Engineer: A tryptophan stands out on the strands of our target, antitoxin HicB, where an 89-residue minibinder meets it.

Target: MHTYQVDVTRDGKWWMITVPELNGYIGADGAINLSTVTQARRISEVPSQAKDFICTVTDMAPSEVDLHITIYVDDIDVTDRANKLAAERQTAERHAAAAAAEAKSLARELAARGVPVRDVGEVLGVSFQRAQQLISA

Starting binder: MSKSERFDELAERFRREVKAKAGDDYDSIIDYAFDQLEKLMKLREEDTPEAEASVRRGLRQLRYRFSQIADEAGIEFDFDEFERAILER

Backbone model:
């Protein structure tokens, strides 16, 4: 298993893919690799294009290759910004899940103490039907 | 027509056809691809087994790259003509 650095930049309408470790790579047949660059049209193709390129140069199996991908568009570190966005989305999803769990817990505690389902719904700010679902689930 | 002139004619035609269909947005990727092709042409002049192996491997990689460019630009391209121009020097 080897992890290759993959530097991705935007040039015109293409994603340029540079794999610096392939510079001067010498294959088993004595061939010297002269290109460290390949390309992709869509960003989603970058991992497969980079891996195909590395495997073609090195003759490694795809299962032996990992990628460390860094993406820039001009001065924007896209990888860093996307990772931060993903983390913020995950945090928002955790908070939404916690709120749903609290609503369910409160609905059941109130119902257990004899609060009518309609009043449970009004306390939680949900419909009668939704309150009943929270109590019964 | 010399082999060098044949290569230049093929390169000019490819650039012209891509520019007509896709404009200037492909200029850098095309320039890089032709720079690599020219390096292979120069390397072939060494006429050693290692150079020949390197040229063949490089041509295989460039065939894929030119095919991808041609497909995205919507043009027909015969890489065999470039390959012959390089290998039949």
């Amino acid at each position: 298993m080897h992890t290759y650095q993959v530097d991705v930049t935007r040039d015109g309408k293409w994603w340029m893919i540079t794999v610096p470790e392939l510079n001067g790579y010498i294959g088993a047949d004595g061939a010297i690799n002269l290109s460290t660059v390949t390309q992709a049209r869509r960003i989603s193709e970058v991992p497969s294009q980079a891996k195909d390129f590395i495997c073609t140069v090195t003759d490694m199996a795809p299962s032996e290759v990992d990628l460390h991908i860094t993406i820039y568009v001009d001065d924007i570190d896209v990888t860093d910004r996307a990772n931060k966005l993903a983390a913020e989305r995950q945090t928002a999803e955790r908070h939404a899940a916690a709120a749903a769990a609290e609503a369910k817990s409160l609905a059941r505690e109130l119902a257990a103490r004899g609060v009518p389902v309609r009043d449970v719904g009004e306390v939680l700010g949900v419909s009668f039907q939704r309150a009943q679902q929270l109590i019964s689930a | 027509m010399s082999k060098s002139e044949r290569f230049d004619e093929l390169a000019e035609r490819f650039r012209r056809e891509v520019k007509a269909k896709a404009g200037d947005d492909y200029d850098s990727i095309i320039d890089y691809a032709f720079d690599q092709l020219e390096k292979l042409m120069k390397l072939r002049e060494e006429d050693t087994p290692e150079a020949e192996a390197s040229v063949r491997r490089g041509l295989r990689q460039l065939r894929y790259r030119f095919s991808q460019i041609a497909d995205e630009a919507g043009i027909e391209f015969d890489f065999d003509e470039f390959e012959r121009a390089i290998l039949e020097r």

Analyst: That is the target's Trp14, facing binder helices 2 and 3. All structures and outcomes here are computed estimates, plausible but unmeasured. Each variant edits the reference, the best binder so far.

Engineer: Is binding impaired by tyrosine in place of both Ala53, which touches target Ala31, and Arg65, which hydrogen-bonds to target Val37 and Gln39?

Analyst: Yes, predicted binding is severely impaired. No reliable pose emerges, and neither edit can be singled out.

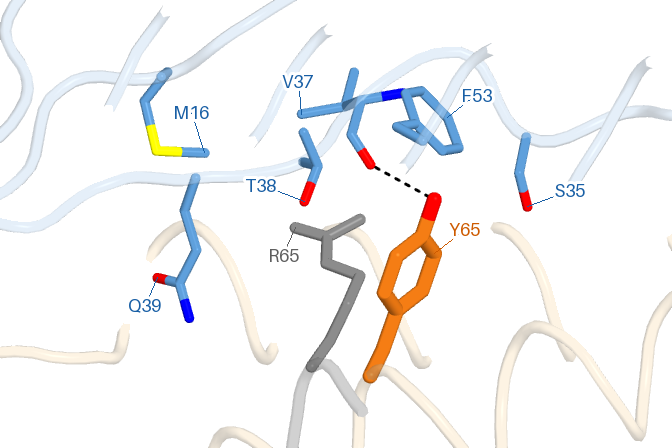
Tyrosine (orange) in place of Arg65 (gray), with target Val37, Thr38 and Gln39 (blue). Dashes in these pictures mark polar contacts in a single prediction; only those that persist from model to model count as bonds in the text.

Engineer: Asp25 salt-bridges target Lys13, and Ser54 hydrogen-bonds to target Ile32's backbone. Are leucine in place of Asp25 and methionine in place of Ser54 bad news?

Analyst: Very bad news for predicted binding. The pose becomes uncertain, perhaps for want of those polar contacts.

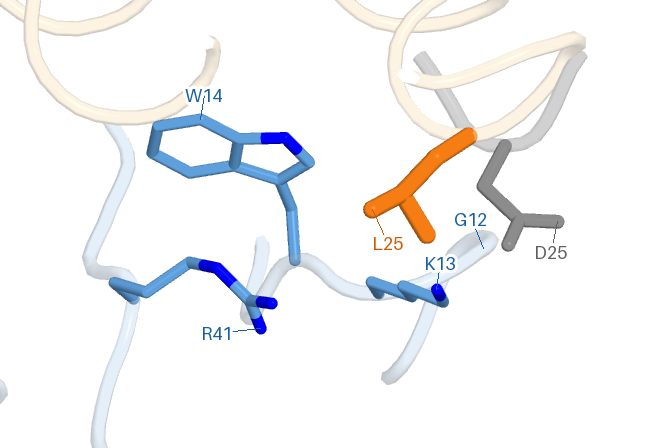
Leucine in place of Asp25, overlaid on the earlier pose beside target Lys13.

Engineer: Is binding preserved with phenylalanine in place of Tyr26, which rests against target Trp14?

Analyst: Preserved and greatly improved, in the prediction, making this the reference. The ring still meets Trp14 without its hydroxyl, and binder Leu40 reaches target Leu34, but other contacts lapse. These shifts hardly explain the gain.

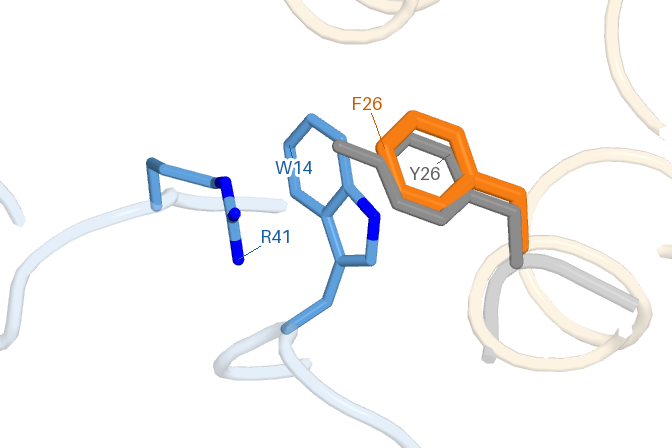
Phenylalanine in place of Tyr26, with target Trp14 and Arg41.

Engineer: Ile29 and Gln68 both touch target Trp14 and Gln39, with Gln68 hydrogen-bonding to the latter. Do valine in place of Ile29 and methionine in place of Gln68 impair binding?

Analyst: Not at all; predicted binding is enhanced, and both carry forward. Valine adds target Met16, while methionine keeps both neighbors without the hydrogen bond. Nonpolar packing may suit this patch, though either edit could be responsible.

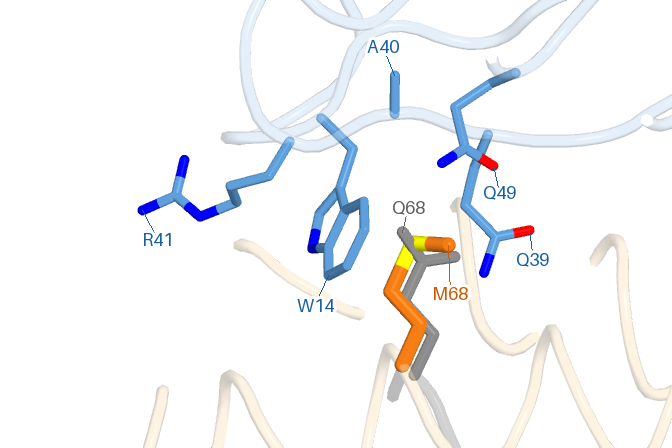
Methionine in place of Gln68, with target Trp14 and Gln39.

Engineer: Ser28 hydrogen-bonds to target Asp11, as Ser54 does to target Ile32. Are glutamate in place of Ser28 and alanine in place of Ser54 bad news?

Analyst: Yes, modelled binding is far worse, with no dependable pose. Glutamate may repel Asp11, and alanine lacks the bonding hydroxyl.

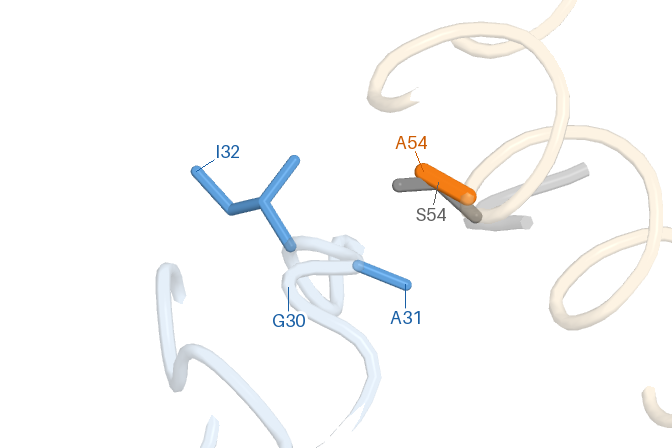
Alanine in place of Ser54, with target Ala31 and Ile32.

Engineer: Is binding preserved with glutamine in place of Arg65, which lies along target Val37, Thr38 and Gln39?

Analyst: No, predicted binding drops sharply. Glutamine still bonds to that strand, but trades the side-chain bond to Gln39 for one to Thr38, and binder Gln61 loses target Asn33. Arginine's reach or charge probably matters.

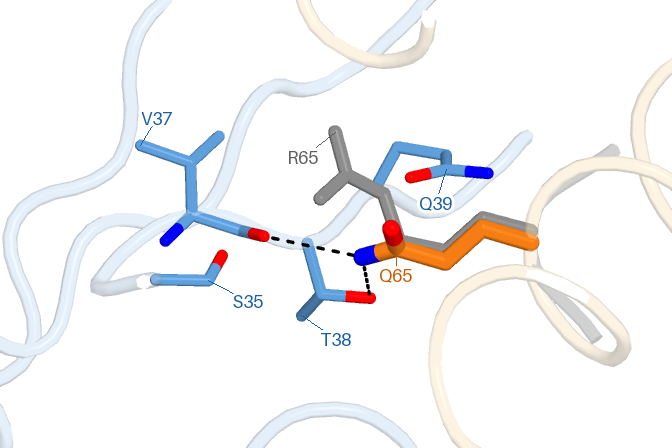
Glutamine in place of Arg65, with target Val37, Thr38 and Gln39.

Engineer: Is binding impaired by valine in place of Ile69, which touches target Trp14?

Analyst: No, it is predicted to hold, and the reference stays. Valine still reaches Trp14, so the extra carbon seems dispensable.

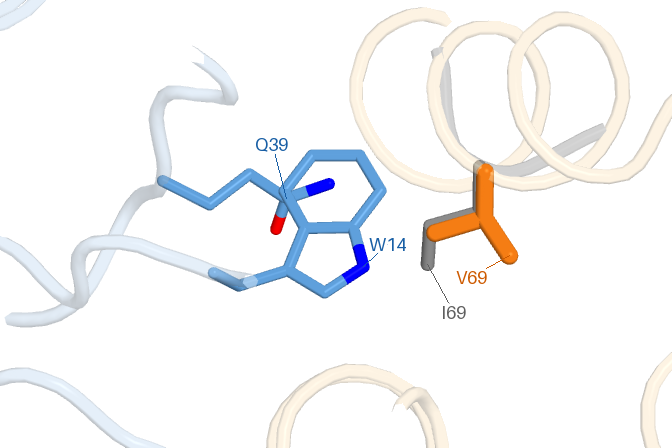
Valine in place of Ile69, with target Trp14 and Gln39.

Engineer: Is serine in place of Gln61, which hydrogen-bonds to target Asn33, bad news?

Analyst: Yes, computed binding is much weaker. Serine only grazes target Phe53 and is probably too short to reach Asn33.

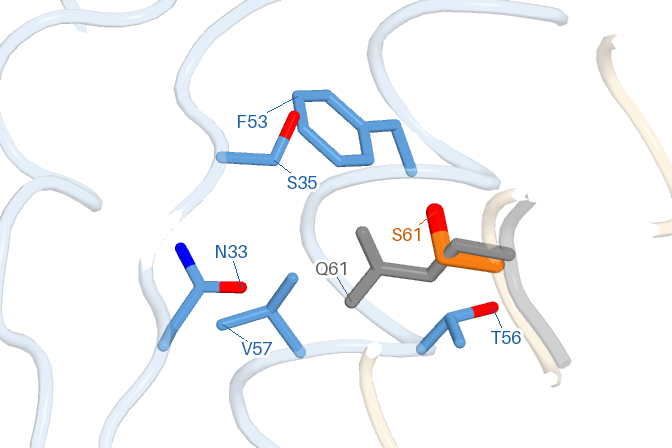
Serine in place of Gln61, with target Asn33 and Phe53.

Engineer: Does binding survive tyrosine in place of Phe26, against target Trp14, plus arginine in place of Gln36, against target Leu34 and Ser35?

Analyst: No, it is predicted to fall steeply, leaving no trustworthy pose. Tyrosine undoes the earlier gain, so arginine need not be at fault.

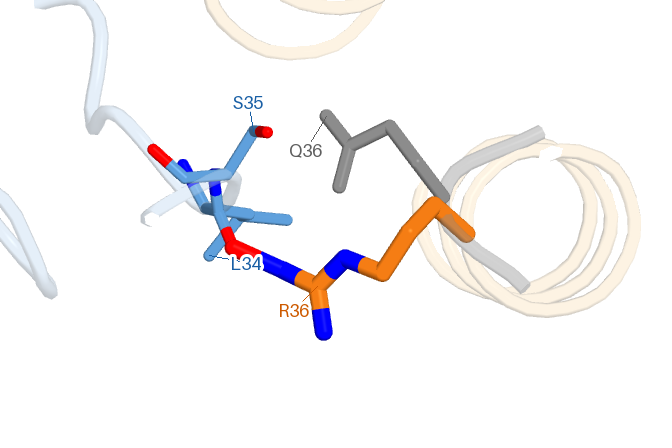
Arginine in place of Gln36, with target Leu34 and Ser35.

Engineer: Phe26 and Glu72 touch target Trp14, and Glu72 salt-bridges target Arg41. Do serine in place of Phe26 and aspartate in place of Glu72 impair binding?

Analyst: No, modelled binding is about level, and neither is adopted. Serine hydrogen-bonds to Trp14. Aspartate bridges Arg41 and target Lys13, which loses its bridge to binder Asp25. The new polar contacts may offset the missing ring.

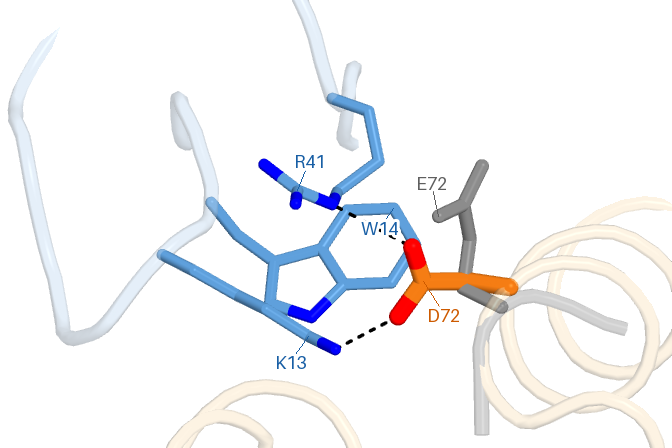
Aspartate in place of Glu72, with target Lys13, Trp14 and Arg41.

Engineer: Is it bad news to put leucine in place of Tyr32, against target Met16 and Val37, and glutamine in place of Met68, against target Trp14 and Gln39?

Analyst: Neither good nor bad, by prediction, so the reference stands. Leucine keeps only Val37, while glutamine hydrogen-bonds to Gln39, possibly compensating.

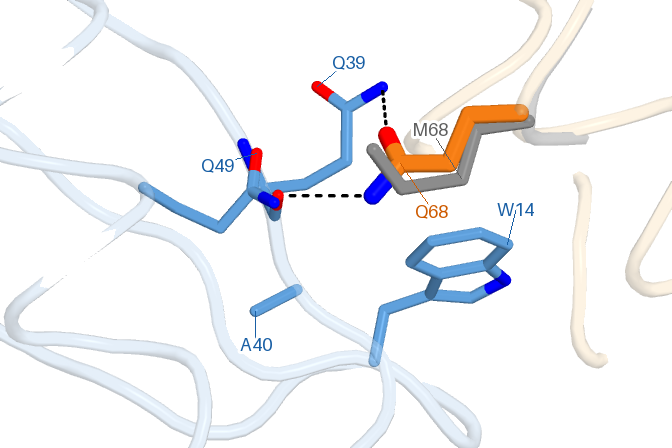
Glutamine in place of Met68, with target Trp14 and Gln39.

Engineer: Is binding preserved with tryptophan in place of Asp25, target Lys13's partner, and tyrosine in place of Ser54, target Ile32's partner?

Analyst: No, expected binding is greatly reduced, and the pose is unresolved. A ring may not fit where serine meets the target backbone.

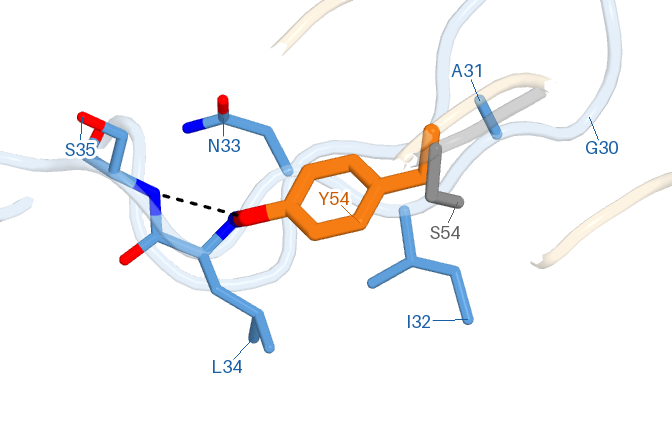
Tyrosine in place of Ser54, with target Ala31, Ile32 and Asn33.

Engineer: Is binding impaired by tryptophan in place of Ile69, beside target Trp14, and glutamine in place of Glu72, which bridges target Arg41?

Analyst: Yes, heavily, in the prediction. The new tryptophan still contacts Trp14, but glutamine merely brushes it and loses Arg41. Lost charge pairing or crowding could be responsible.

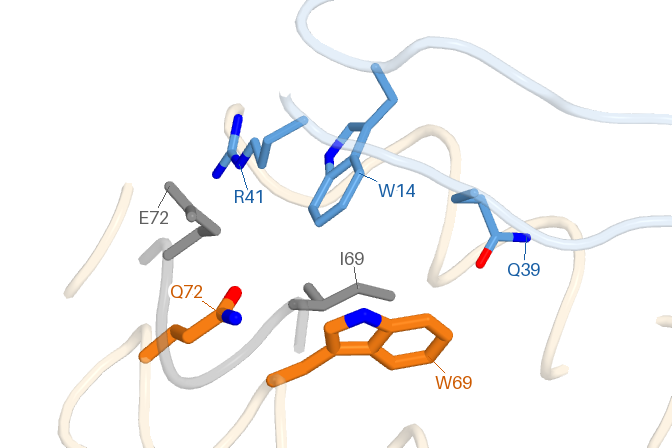
Tryptophan in place of Ile69 and glutamine in place of Glu72, with target Trp14 and Arg41.

Engineer: Are alanine in place of Asp25, paired with target Lys13, and phenylalanine in place of Tyr32, on target Met16 and Val37, bad news?

Analyst: No, predicted binding hardly moves, and the reference remains. Alanine retains the packing and backbone bond with Lys13, and phenylalanine keeps both neighbors. The salt bridge and hydroxyl appear expendable.

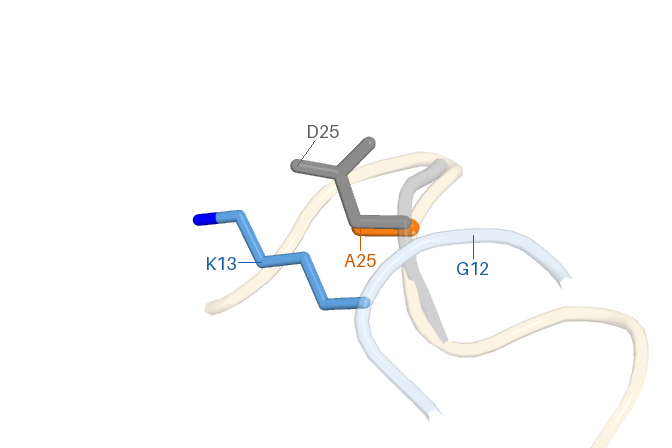
Alanine in place of Asp25, with target Gly12 and Lys13.

Engineer: Arg57 salt-bridges target Asp29 and Asp59 and contacts target Ala31 and Thr56. Is binding preserved with valine in its place, plus proline in place of Phe26, beside target Trp14?

Analyst: No, computed binding is far weaker. Valine scarcely reaches Ala31, while proline makes no lasting contact and may distort helix 2.

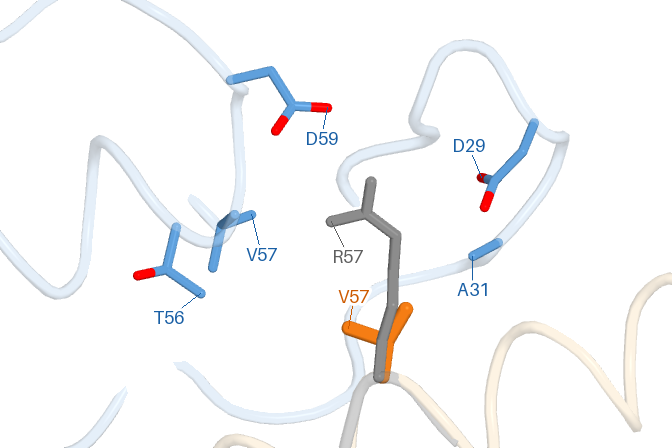
Valine in place of Arg57, with target Asp29, Ala31 and Asp59.

Engineer: Is binding impaired by leucine in place of that same Arg57, plus histidine in place of Tyr64, which leans on and hydrogen-bonds to target Gln49?

Analyst: No, predicted binding is enhanced, and this becomes the reference. Leucine settles against target Asn33 and Thr56, and histidine keeps the Gln49 bond. Packing may compensate for the salt bridges, though neither edit is isolated.

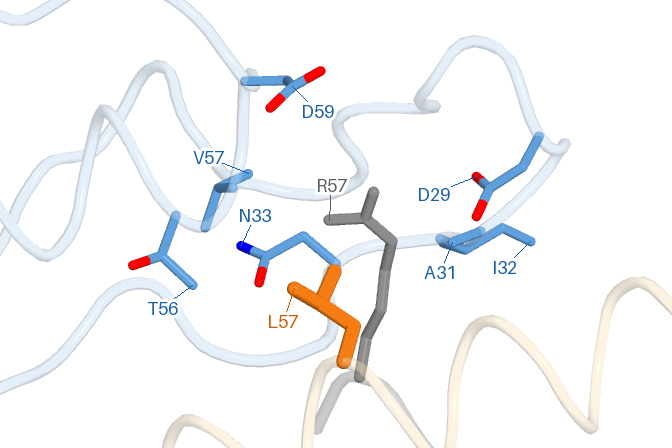
Leucine in place of Arg57, with target Asn33 and Thr56.

Engineer: Are isoleucine in place of Phe26, on target Trp14, and phenylalanine in place of Ser54, bonded to target Ile32, bad news?

Analyst: Yes, modelled binding suffers badly, without a credible pose. Losing serine's hydrogen bond is again a plausible cause.

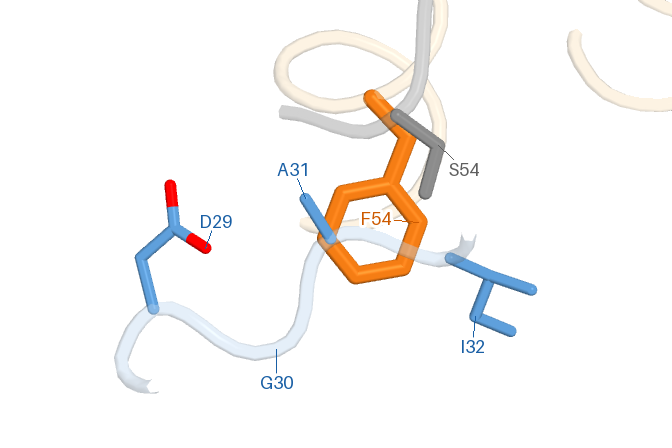
Phenylalanine in place of Ser54, overlaid on the earlier pose beside target Ala31 and Ile32.

Engineer: Is binding preserved with tyrosine in place of Asp25, on target Lys13, and valine in place of Arg65, bonded to target Val37 and Gln39?

Analyst: No, predicted binding plunges, and the placement is uncertain. Valine's side chain cannot hydrogen-bond, which may contribute.

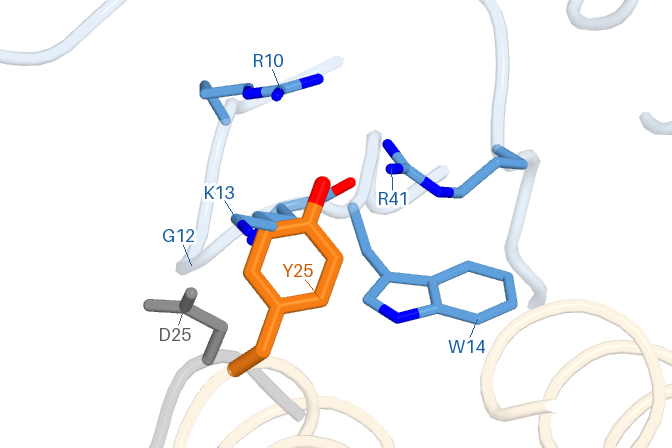
Tyrosine in place of Asp25, overlaid on the earlier pose beside target Lys13 and Trp14.

Engineer: Which design is best overall?

Analyst: The one with Phe26, Val29, Leu57, His64 and Met68, predicted to bind far better than the start: MSKSERFDELAERFRREVKAKAGDDFDSVIDYAFDQLEKLMKLREEDTPEAEASVRLGLRQLRHRFSMIADEAGIEFDFDEFERAILER

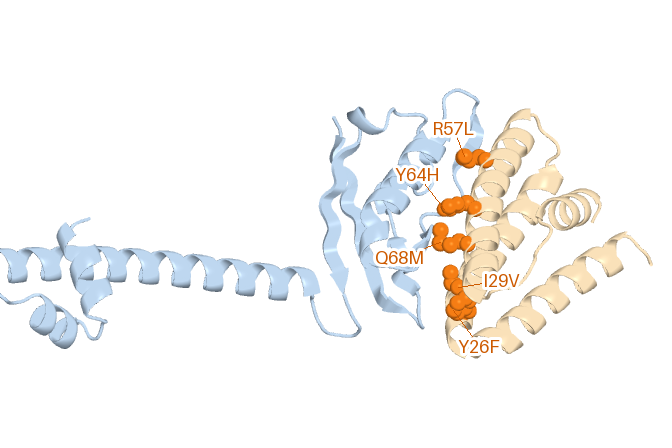
The final complex, with the target pale blue, the binder pale orange and changed side chains as orange spheres.

Engineer: What does this target want from a binder?

Analyst: The predictions favor nonpolar side chains around target Trp14: binder Phe26, Val29, Met68 and isoleucine or valine at 69, with an acid at 72 for target Arg41. Phenylalanine over tyrosine at 26 is the clearest single gain.

They also favor hydrogen bonds from binder Gln61 to target Asn33, and from binder Arg65 to target Val37 and Gln39. Binder Ser54 probably matters too, since every replacement fares badly, though always alongside another edit. On the binder, Leu57 and His64 are favored together, while the charge at 25 seems optional.

The changes to avoid, by these predictions, are shortening 61 or 65, replacing Ser54, and combining bulk at 69 with a neutral residue at 72.